Q: A phenylalanine on a helix, flanked by alanines and a leucine, marks this site on an Apple domain-containing protein from Aphanomyces.

The target sequence is: MSVESCGVLEPNTDYVGNDIASVAGATTSDCCQACQSERTCNAYSQSQGKCYLKSGRSTVSTVSGVTSARVNKCSTVEVGVDYVGNDLASAAAPSAQDCCAFCRNTNGCNAYTYGWGTCFLKTAKGATRANSAAQSATVVA

The starting minibinder, 67 residues long, is: DKDKKIFKKFKKEMKKFGIKLKKNIMFSVDENGNFYIFAQDKKDGSIITAFYDTGKDEFIFGPKVKI

The predicted pose of the binder on its target:
């Protein structure tokens, strides 16, 4: 049973791109469950009885009747906390939520710290340290 | 479709470097319309990252990271 929470619904909004699959789903709850079951899914768009599963939130477009949301598959973000060491890779990103998606799509990644416009993808949480510029979380199994 | 054009340009750059990508290429867009691309080399899973500056119409690639 997944403990990931579904993100805030964005009504009349389509996430354009990052498509990985589509499945039947009459409600946003159906799409959240479908996304939670799909390993690489981190967002969805629901429209007309279908869930369009996506690897992440992308360019948004205003489209009547489409509701989209991110699906958080990481722990609650620890604001102001740096996970020290265990670095695997890094990638520029516009948000901490992008780091969760990147981490989940990277073999061996189990945690991240986001800071300075960069995801620091990590093999493990490790020790913690206060850092007002950092936001960190772990991948929830 | 601006996303499709940028995606095609990215794939063209990867083909130019002789890199085949795994199917699941991810991107995010900031409030200024700039793209952040996260992909993996199909051959060995190496992480490939790029920033696309919409204003300059150019890619900036991060270092390729083998995992």
């Amino acid at each position: 049973m997944s403990v990931e929470s579904c993100g805030v619904l964005e009504p009349n909004t389509d996430y354009v791109g990052n498509d990985i699959a589509s499945v039947a789903g009459a409600t946003t709850s159906d799409c959240c469950q479908a996304c939670q079951s799909e390993r690489t899914c981190n967002a969805y768009s629901q429209s007309q009885g279908k869930c369009y599963l996506k690897s992440g939130r992308s360019t948004v477009s205003t489209v009547s009747g489409v509701t989209s949301a991110r699906v958080n598959k990481c722990s609650t973000v620890e604001v102001g906390v740096d996970y020290v060491g265990n670095d695997l890779a890094s990638a520029a990103a516009p948000s901490a939520q992008d780091c969760c998606a990147f981490c989940r799509n990277t073999n061996g990644c189990n945690a991240y710290t986001y800071g300075w416009g960069t995801c620091f993808l990590k093999t493990a949480k490790g020790a913690t340290r206060a850092n007002s510029a950092a936001q960190s979380a772990t991948v929830v199994a | 479709d601006k996303d499709k054009k940028i995606f095609k340009k990215f794939k063209k750059e990867m083909k130019k470097f002789g890199i085949k990508l795994k199917k699941n290429i991810m991107f995010s867009v900031d409030e200024n319309g700039n793209f952040y691309i996260f992909a993996q080399d199909k051959k060995d899973g190496s992480i490939i990252t790029a920033f696309y500056d919409t204003g300059k119409d150019e890619f900036i690639f991060g270092p390729k990271v083998k995992i």

How do they meet?

A: All structures and outcomes here come from computation, and none from experiment. The binder's Met26 and Phe38 lie against that phenylalanine, target Phe102. Its first strand also reaches the target loops around Asn18 and Thr59, while its second and third strands cover the target from Ala91 to Pro94.

Q: What happens in the first round, with F27Y and D57E?

A: Binder Phe27, on the first strand, rests against target Gly17, Asn18 and Ser58, and its backbone hydrogen-bonds to Asn18. Binder Asp57, on the fourth strand, has no lasting contact. The variant is a far better predicted binder and becomes the running best, carrying both substitutions forward.

Tyr27 keeps those contacts except Gly17, and Glu57 stays off the interface. New hydrogen bonds link binder Ser28 to target Arg70, and the backbone of binder Val29 and Asp30 to target Arg57. The strand seems to seat more closely, though neither substitution can be credited alone.

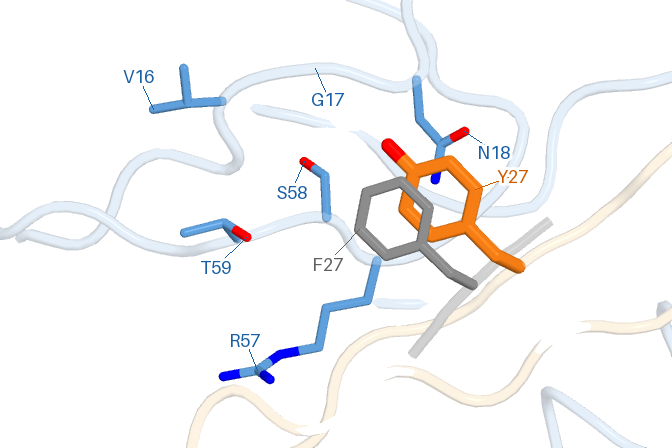
F27Y is shown with the old side chain in gray, the new one in orange, and target residues including Asn18, Arg57 and Ser58 in blue. Dashes in these pictures mark polar contacts in a single prediction; the discussion ignores those that don't recur across predictions.

Q: What about N24E with S28D?

A: The binder's loop residue Asn24 hydrogen-bonds to target Asn105. Ser28, on the first strand, bonds to target Arg70 and Asp98 and touches Pro94. This pair gives a much poorer predicted binder, with no reliable placement on the target. A carboxylate may be too large and too negative beside Asp98, but Glu24 could contribute too.

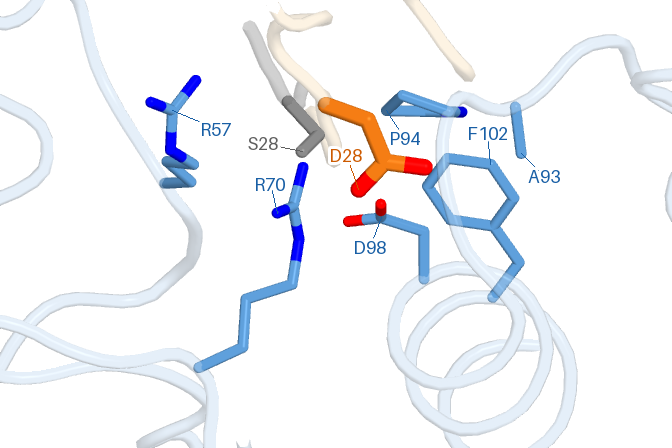
S28D is overlaid on the earlier design's pose near target Arg70, Pro94 and Asp98.

Q: And V29L with Y36F?

A: Binder Val29 lies along target Arg57, Ser58 and Thr59, its backbone bonded to Arg57. Tyr36, on the second strand, covers target Ala92, Ala93 and Pro94. The result is a far poorer predicted binder. Phe36 covers the same residues, but Leu29 retains only Thr59, and binder Asp30 leaves target Pro94. That pattern suggests the longer leucine displaces the first strand.

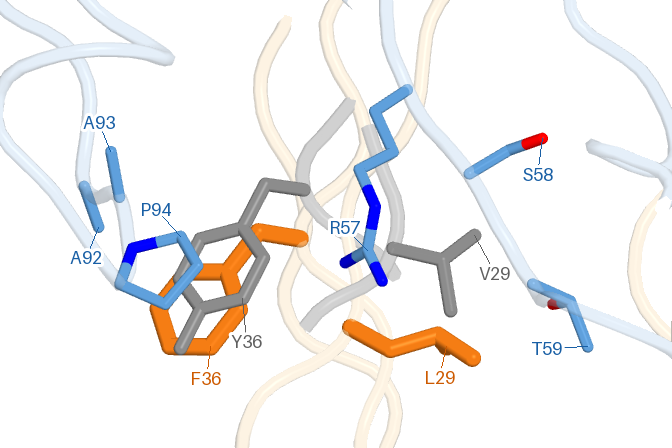
V29L and Y36F appear with target Arg57 to Thr59 and Ala92 to Pro94.

Q: How do I6V and I37F fare?

A: Neither Ile6, in the binder's first helix, nor Ile37, on its second strand, consistently touches the target. The variant is a better predicted binder, so both substitutions join the running best. The new residues also stay off the interface, while the side chain of binder Tyr27 gains a hydrogen bond to the backbone of target Asn18 and leaves Ser58. Repacking within the binder is possible, but the contacts do not establish the cause.

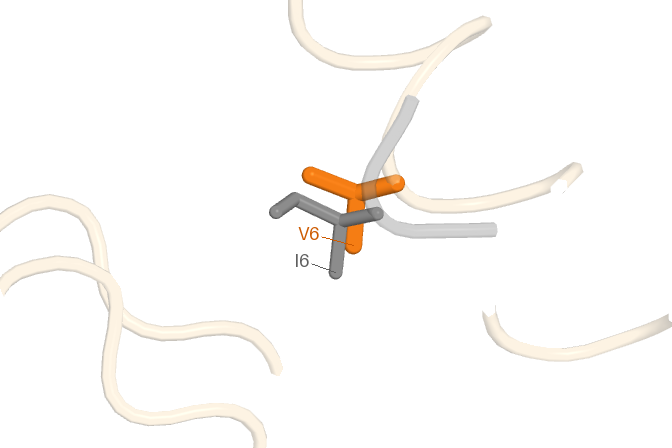
I6V is shown with no target residue near enough to draw.

Q: What do D3L and S28Q do?

A: Asp3, in the binder's first helix, touches target Gly17 and hydrogen-bonds to both the side chain and backbone of Thr59. Binder Ser28 bridges target Arg70 and Asp98. Replacing both makes a much poorer predicted binder, whose position is uncertain. Leucine's side chain cannot hydrogen-bond, and glutamine may overreach serine's partners; either could be responsible.

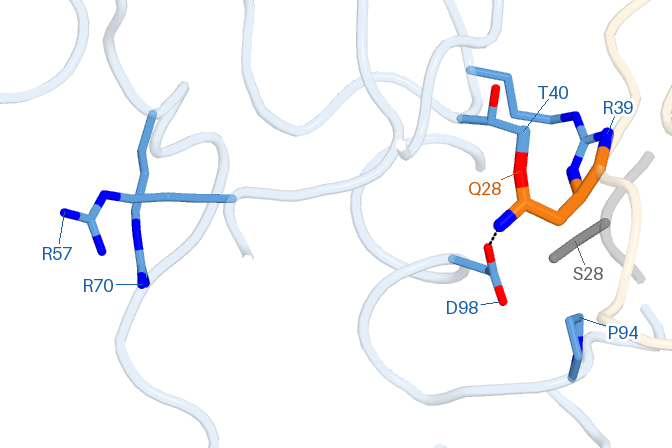
S28Q is drawn among target residues including Arg57, Arg70 and Asp98.

Q: What comes of S28H and D30M?

A: Alongside that Ser28 bridge, binder Asp30 touches target Pro94 and bonds through its backbone to Arg57. This too is a far poorer predicted binder, and no dependable complex emerges. The histidine ring might crowd the serine's space, though its effect cannot be separated from methionine's.

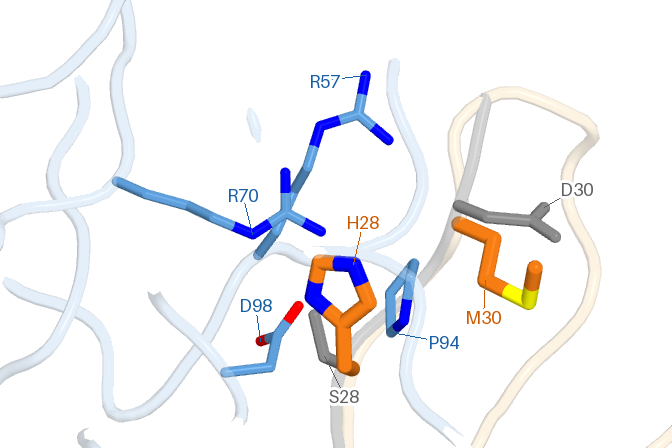
S28H and D30M are superimposed on the earlier design's pose beside target Arg57, Arg70, Pro94 and Asp98.

Q: How about V29F with F35P?

A: Binder Val29 holds the target loop at Arg57, while Phe35, on the second strand, only grazes target Thr59. As a predicted binder the variant is much poorer, and its contacts cannot be trusted. Extra bulk at position 29 may be the trouble, as suspected for leucine. Proline also lacks a backbone NH and could disrupt the binder's sheet.

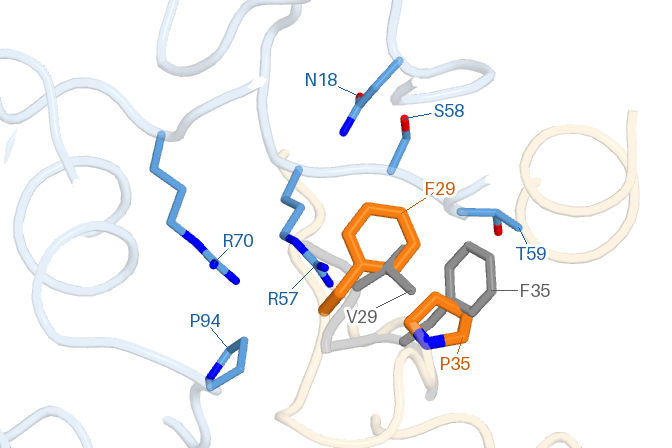
V29F and F35P are placed on the earlier design's pose near target Arg57, Ser58 and Thr59.

Q: Suppose S28D is paired with D3N?

A: These replace the binder's Ser28, between target Arg70 and Asp98, and its Asp3, bonded to target Thr59. A far poorer predicted binder results. Asn3 still bonds to Thr59, though no longer to its backbone. Asp28 forms a salt bridge with Arg70 but sits close to the negative Asp98, and binder Asn24, Tyr27 and Val29 all lose hydrogen bonding. A salt bridge apparently need not help when it brings added bulk next to a like charge.

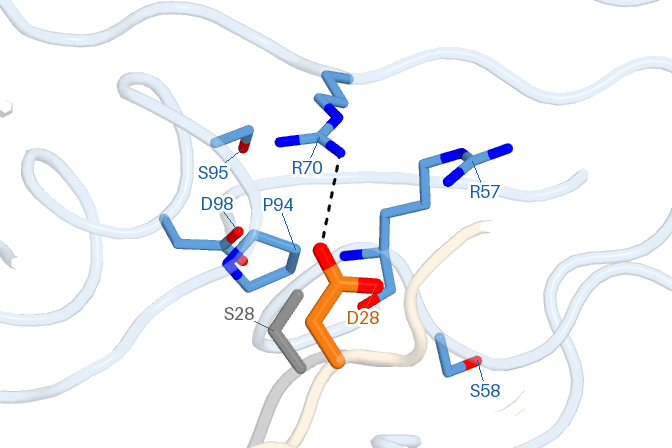
S28D is shown with target residues including Arg70, Pro94 and Asp98.

Q: What follows from D30E and T49F?

A: Binder Asp30 meets target Arg57 and Pro94, and Thr49, on the third strand, touches target Ala91. Together the substitutions yield a much poorer predicted binder. Phe49 spreads across target Ser90, Ala91 and Ala92, while Glu30 keeps Pro94 but loses the backbone bond to Arg57. The lost bond may outweigh the wider contact, or the ring may fit badly.

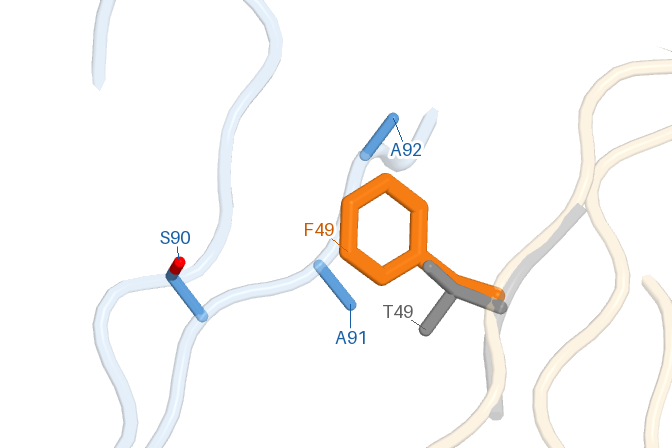
T49F appears beside target Ser90, Ala91 and Ala92.

Q: And the round with Y27F and Q40S?

A: Binder Tyr27 bonds to target Asn18 through both backbone and side chain. Gln40, on the second strand, brushes target Asn105 and Thr106. This one is a poorer predicted binder. Phe27 touches Asn18 without either bond, and Ser40 has no persistent contact. Losing the hydroxyl is a plausible cause, consistent with the first round, though Q40S may share the blame.

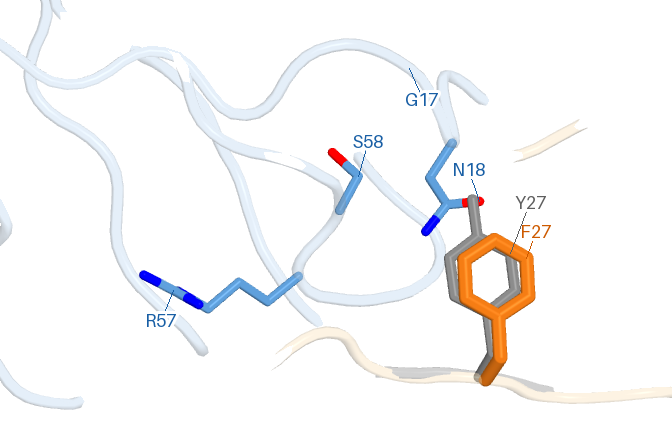
Y27F is drawn with target Gly17, Asn18, Arg57 and Ser58.

Q: What if Y27F comes with D3I?

A: Binder Tyr27 and Asp3 supply side-chain hydrogen bonds to target Asn18 and Thr59, respectively. The variant is a far poorer predicted binder. Ile3 rests on target Val16 and Thr59, Phe27 resumes its starting contacts, and binder Met26 picks up target Ser55. Hydrogen bonds to target Asn105, Arg70 and the Arg57 backbone disappear, suggesting that nonpolar contact does not hold the strand in the same position.

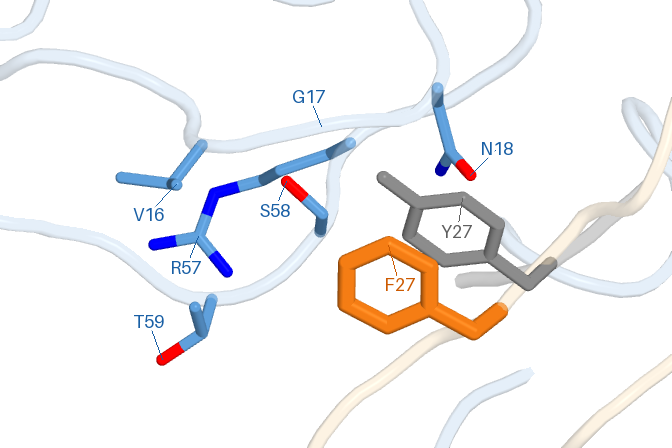
Y27F is shown with target Val16 to Asn18 and Arg57 to Thr59.

Q: Where do D1E and M26L lead?

A: The binder's terminal Asp1 skims target Val16 and Gly17. Met26, on the first strand, sits against Ala101, Phe102 and Asn105 of the target helix. The variant is about as good a predicted binder, and the running best stands. Glu1 contacts Val16, and Leu26 meets the same helix residues, so this patch seems to accept either similarly sized hydrophobic side chain.

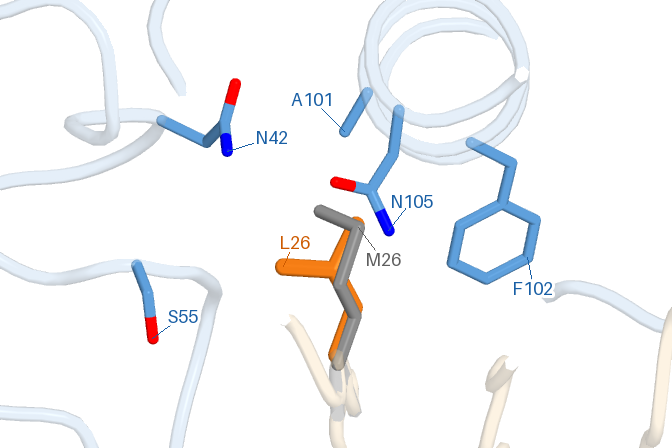
M26L appears with target residues including Ala101, Phe102 and Asn105.

Q: What about D30K and F38M?

A: Binder Asp30 adjoins target Arg57 and Pro94, and Phe38, on the second strand, nestles among target Ala91, Phe102 and Leu121. These substitutions produce a much poorer predicted binder with no convincing docked arrangement. Lysine might be repelled by Arg57, and flexible methionine may fill the hydrophobic patch less well than a ring.

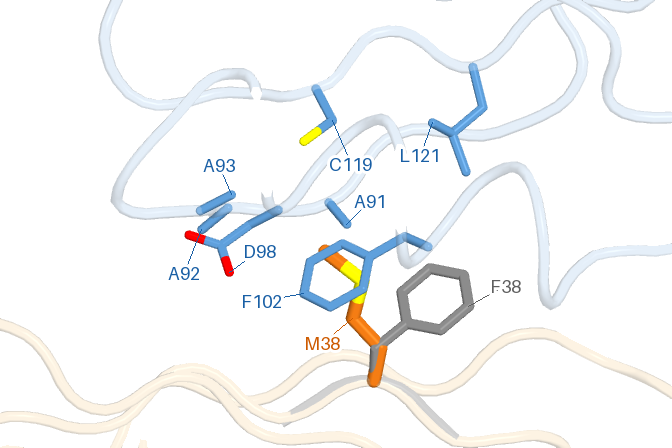
F38M is overlaid on the earlier design's pose near target Ala91, Phe102 and Leu121.

Q: How does N24E fare with Y27Q?

A: In the running best, binder Asn24 touches target Asn105 and bonds to it through the backbone, while Tyr27 holds target Asn18. The outcome is a far poorer predicted binder. Glu24 only brushes target Asn18, Ser55 and Asn105. Gln27 bonds to target Thr59 and takes over the backbone bonds to Arg57 from binder Val29, while binder Asp3 loses the Thr59 backbone. The strand appears to have slipped out of register.

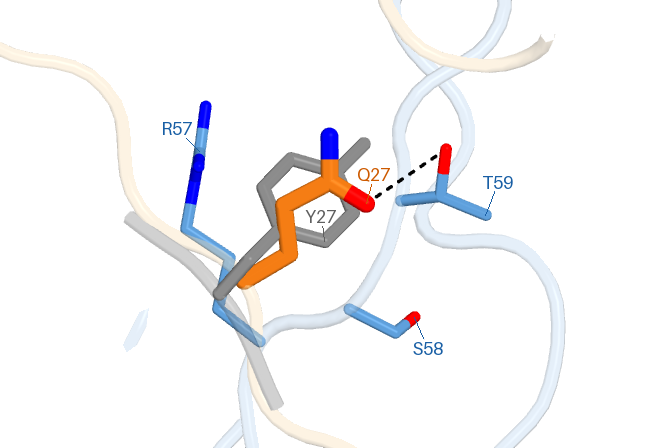
Y27Q is shown by target Arg57, Ser58 and Thr59, with the old binder superimposed on the new pose.

Q: And M26L with K43D?

A: Binder Met26 lies on the target helix, and Lys43, in a binder loop, makes no regular contact. The variant is neither a clearly better nor a clearly poorer predicted binder, and is not carried forward. Leu26 again meets target Ala101, Phe102 and Asn105, Asp43 stays clear, and binder Tyr27 adds a bond to target Asn18. The charge reversal probably matters little because it lies off the interface.

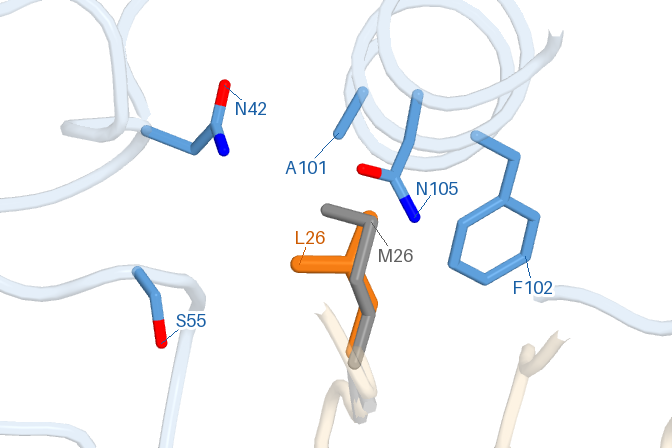
M26L is drawn with target Asn42, Ser55, Ala101, Phe102 and Asn105.

Q: What happens with M26A and Y27F?

A: Binder Met26 covers the helix around target Phe102, and Tyr27 bonds to target Asn18. Changing both leaves a much poorer predicted binder that cannot be placed with confidence. Since leucine is tolerated, alanine may simply be too short to reach the helix, with the missing hydroxyl adding to the cost.

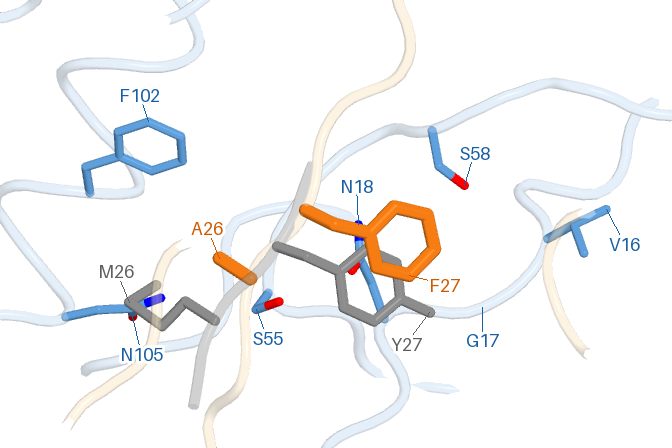
Y27F and M26A appear with target residues including Asn18, Phe102 and Asn105.

Q: Which design ranks best overall?

A: The one carrying I6V, F27Y, I37F and D57E, a far better predicted binder than the start, with a confidently modelled interface.

Its sequence is: DKDKKVFKKFKKEMKKFGIKLKKNIMYSVDENGNFYFFAQDKKDGSIITAFYDTGKEEFIFGPKVKI

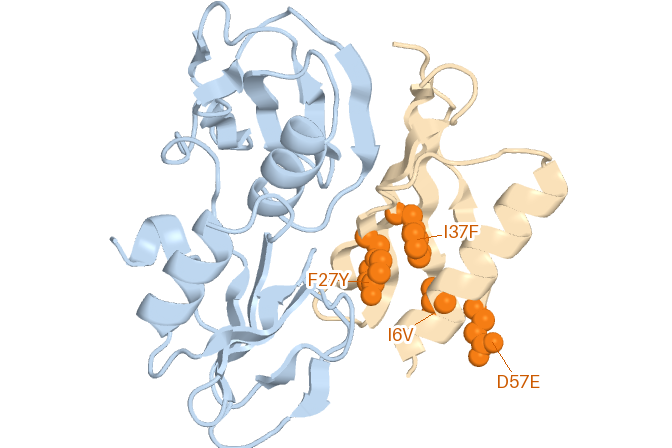
The whole final complex shows the target in pale blue and the binder in pale orange, with side chains that differ from the start as orange spheres.

Q: What does this target want from a binder?

A: The predictions favor a closely seated first strand, though paired substitutions make each preference an inference. On the binder, that means methionine or leucine at 26 against the target helix, tyrosine at 27 for target Asn18, and a small serine at 28 between target Arg70 and Asp98. Compact Val29 and Asp30 present their backbone to target Arg57. On either side, binder Asp3 and Asn24 hydrogen-bond to target Thr59 and Asn105, and the aromatic Tyr36 and Phe38 cover the target's nonpolar surface around Pro94 and Phe102.

The predictions disfavor larger side chains at binder positions 28 to 30, nonpolar ones at 3, glutamate at 24, alanine at 26, and giving up Tyr27. They favor preserving the strand's hydrogen bonds over adding a salt bridge or a broader contact at their expense.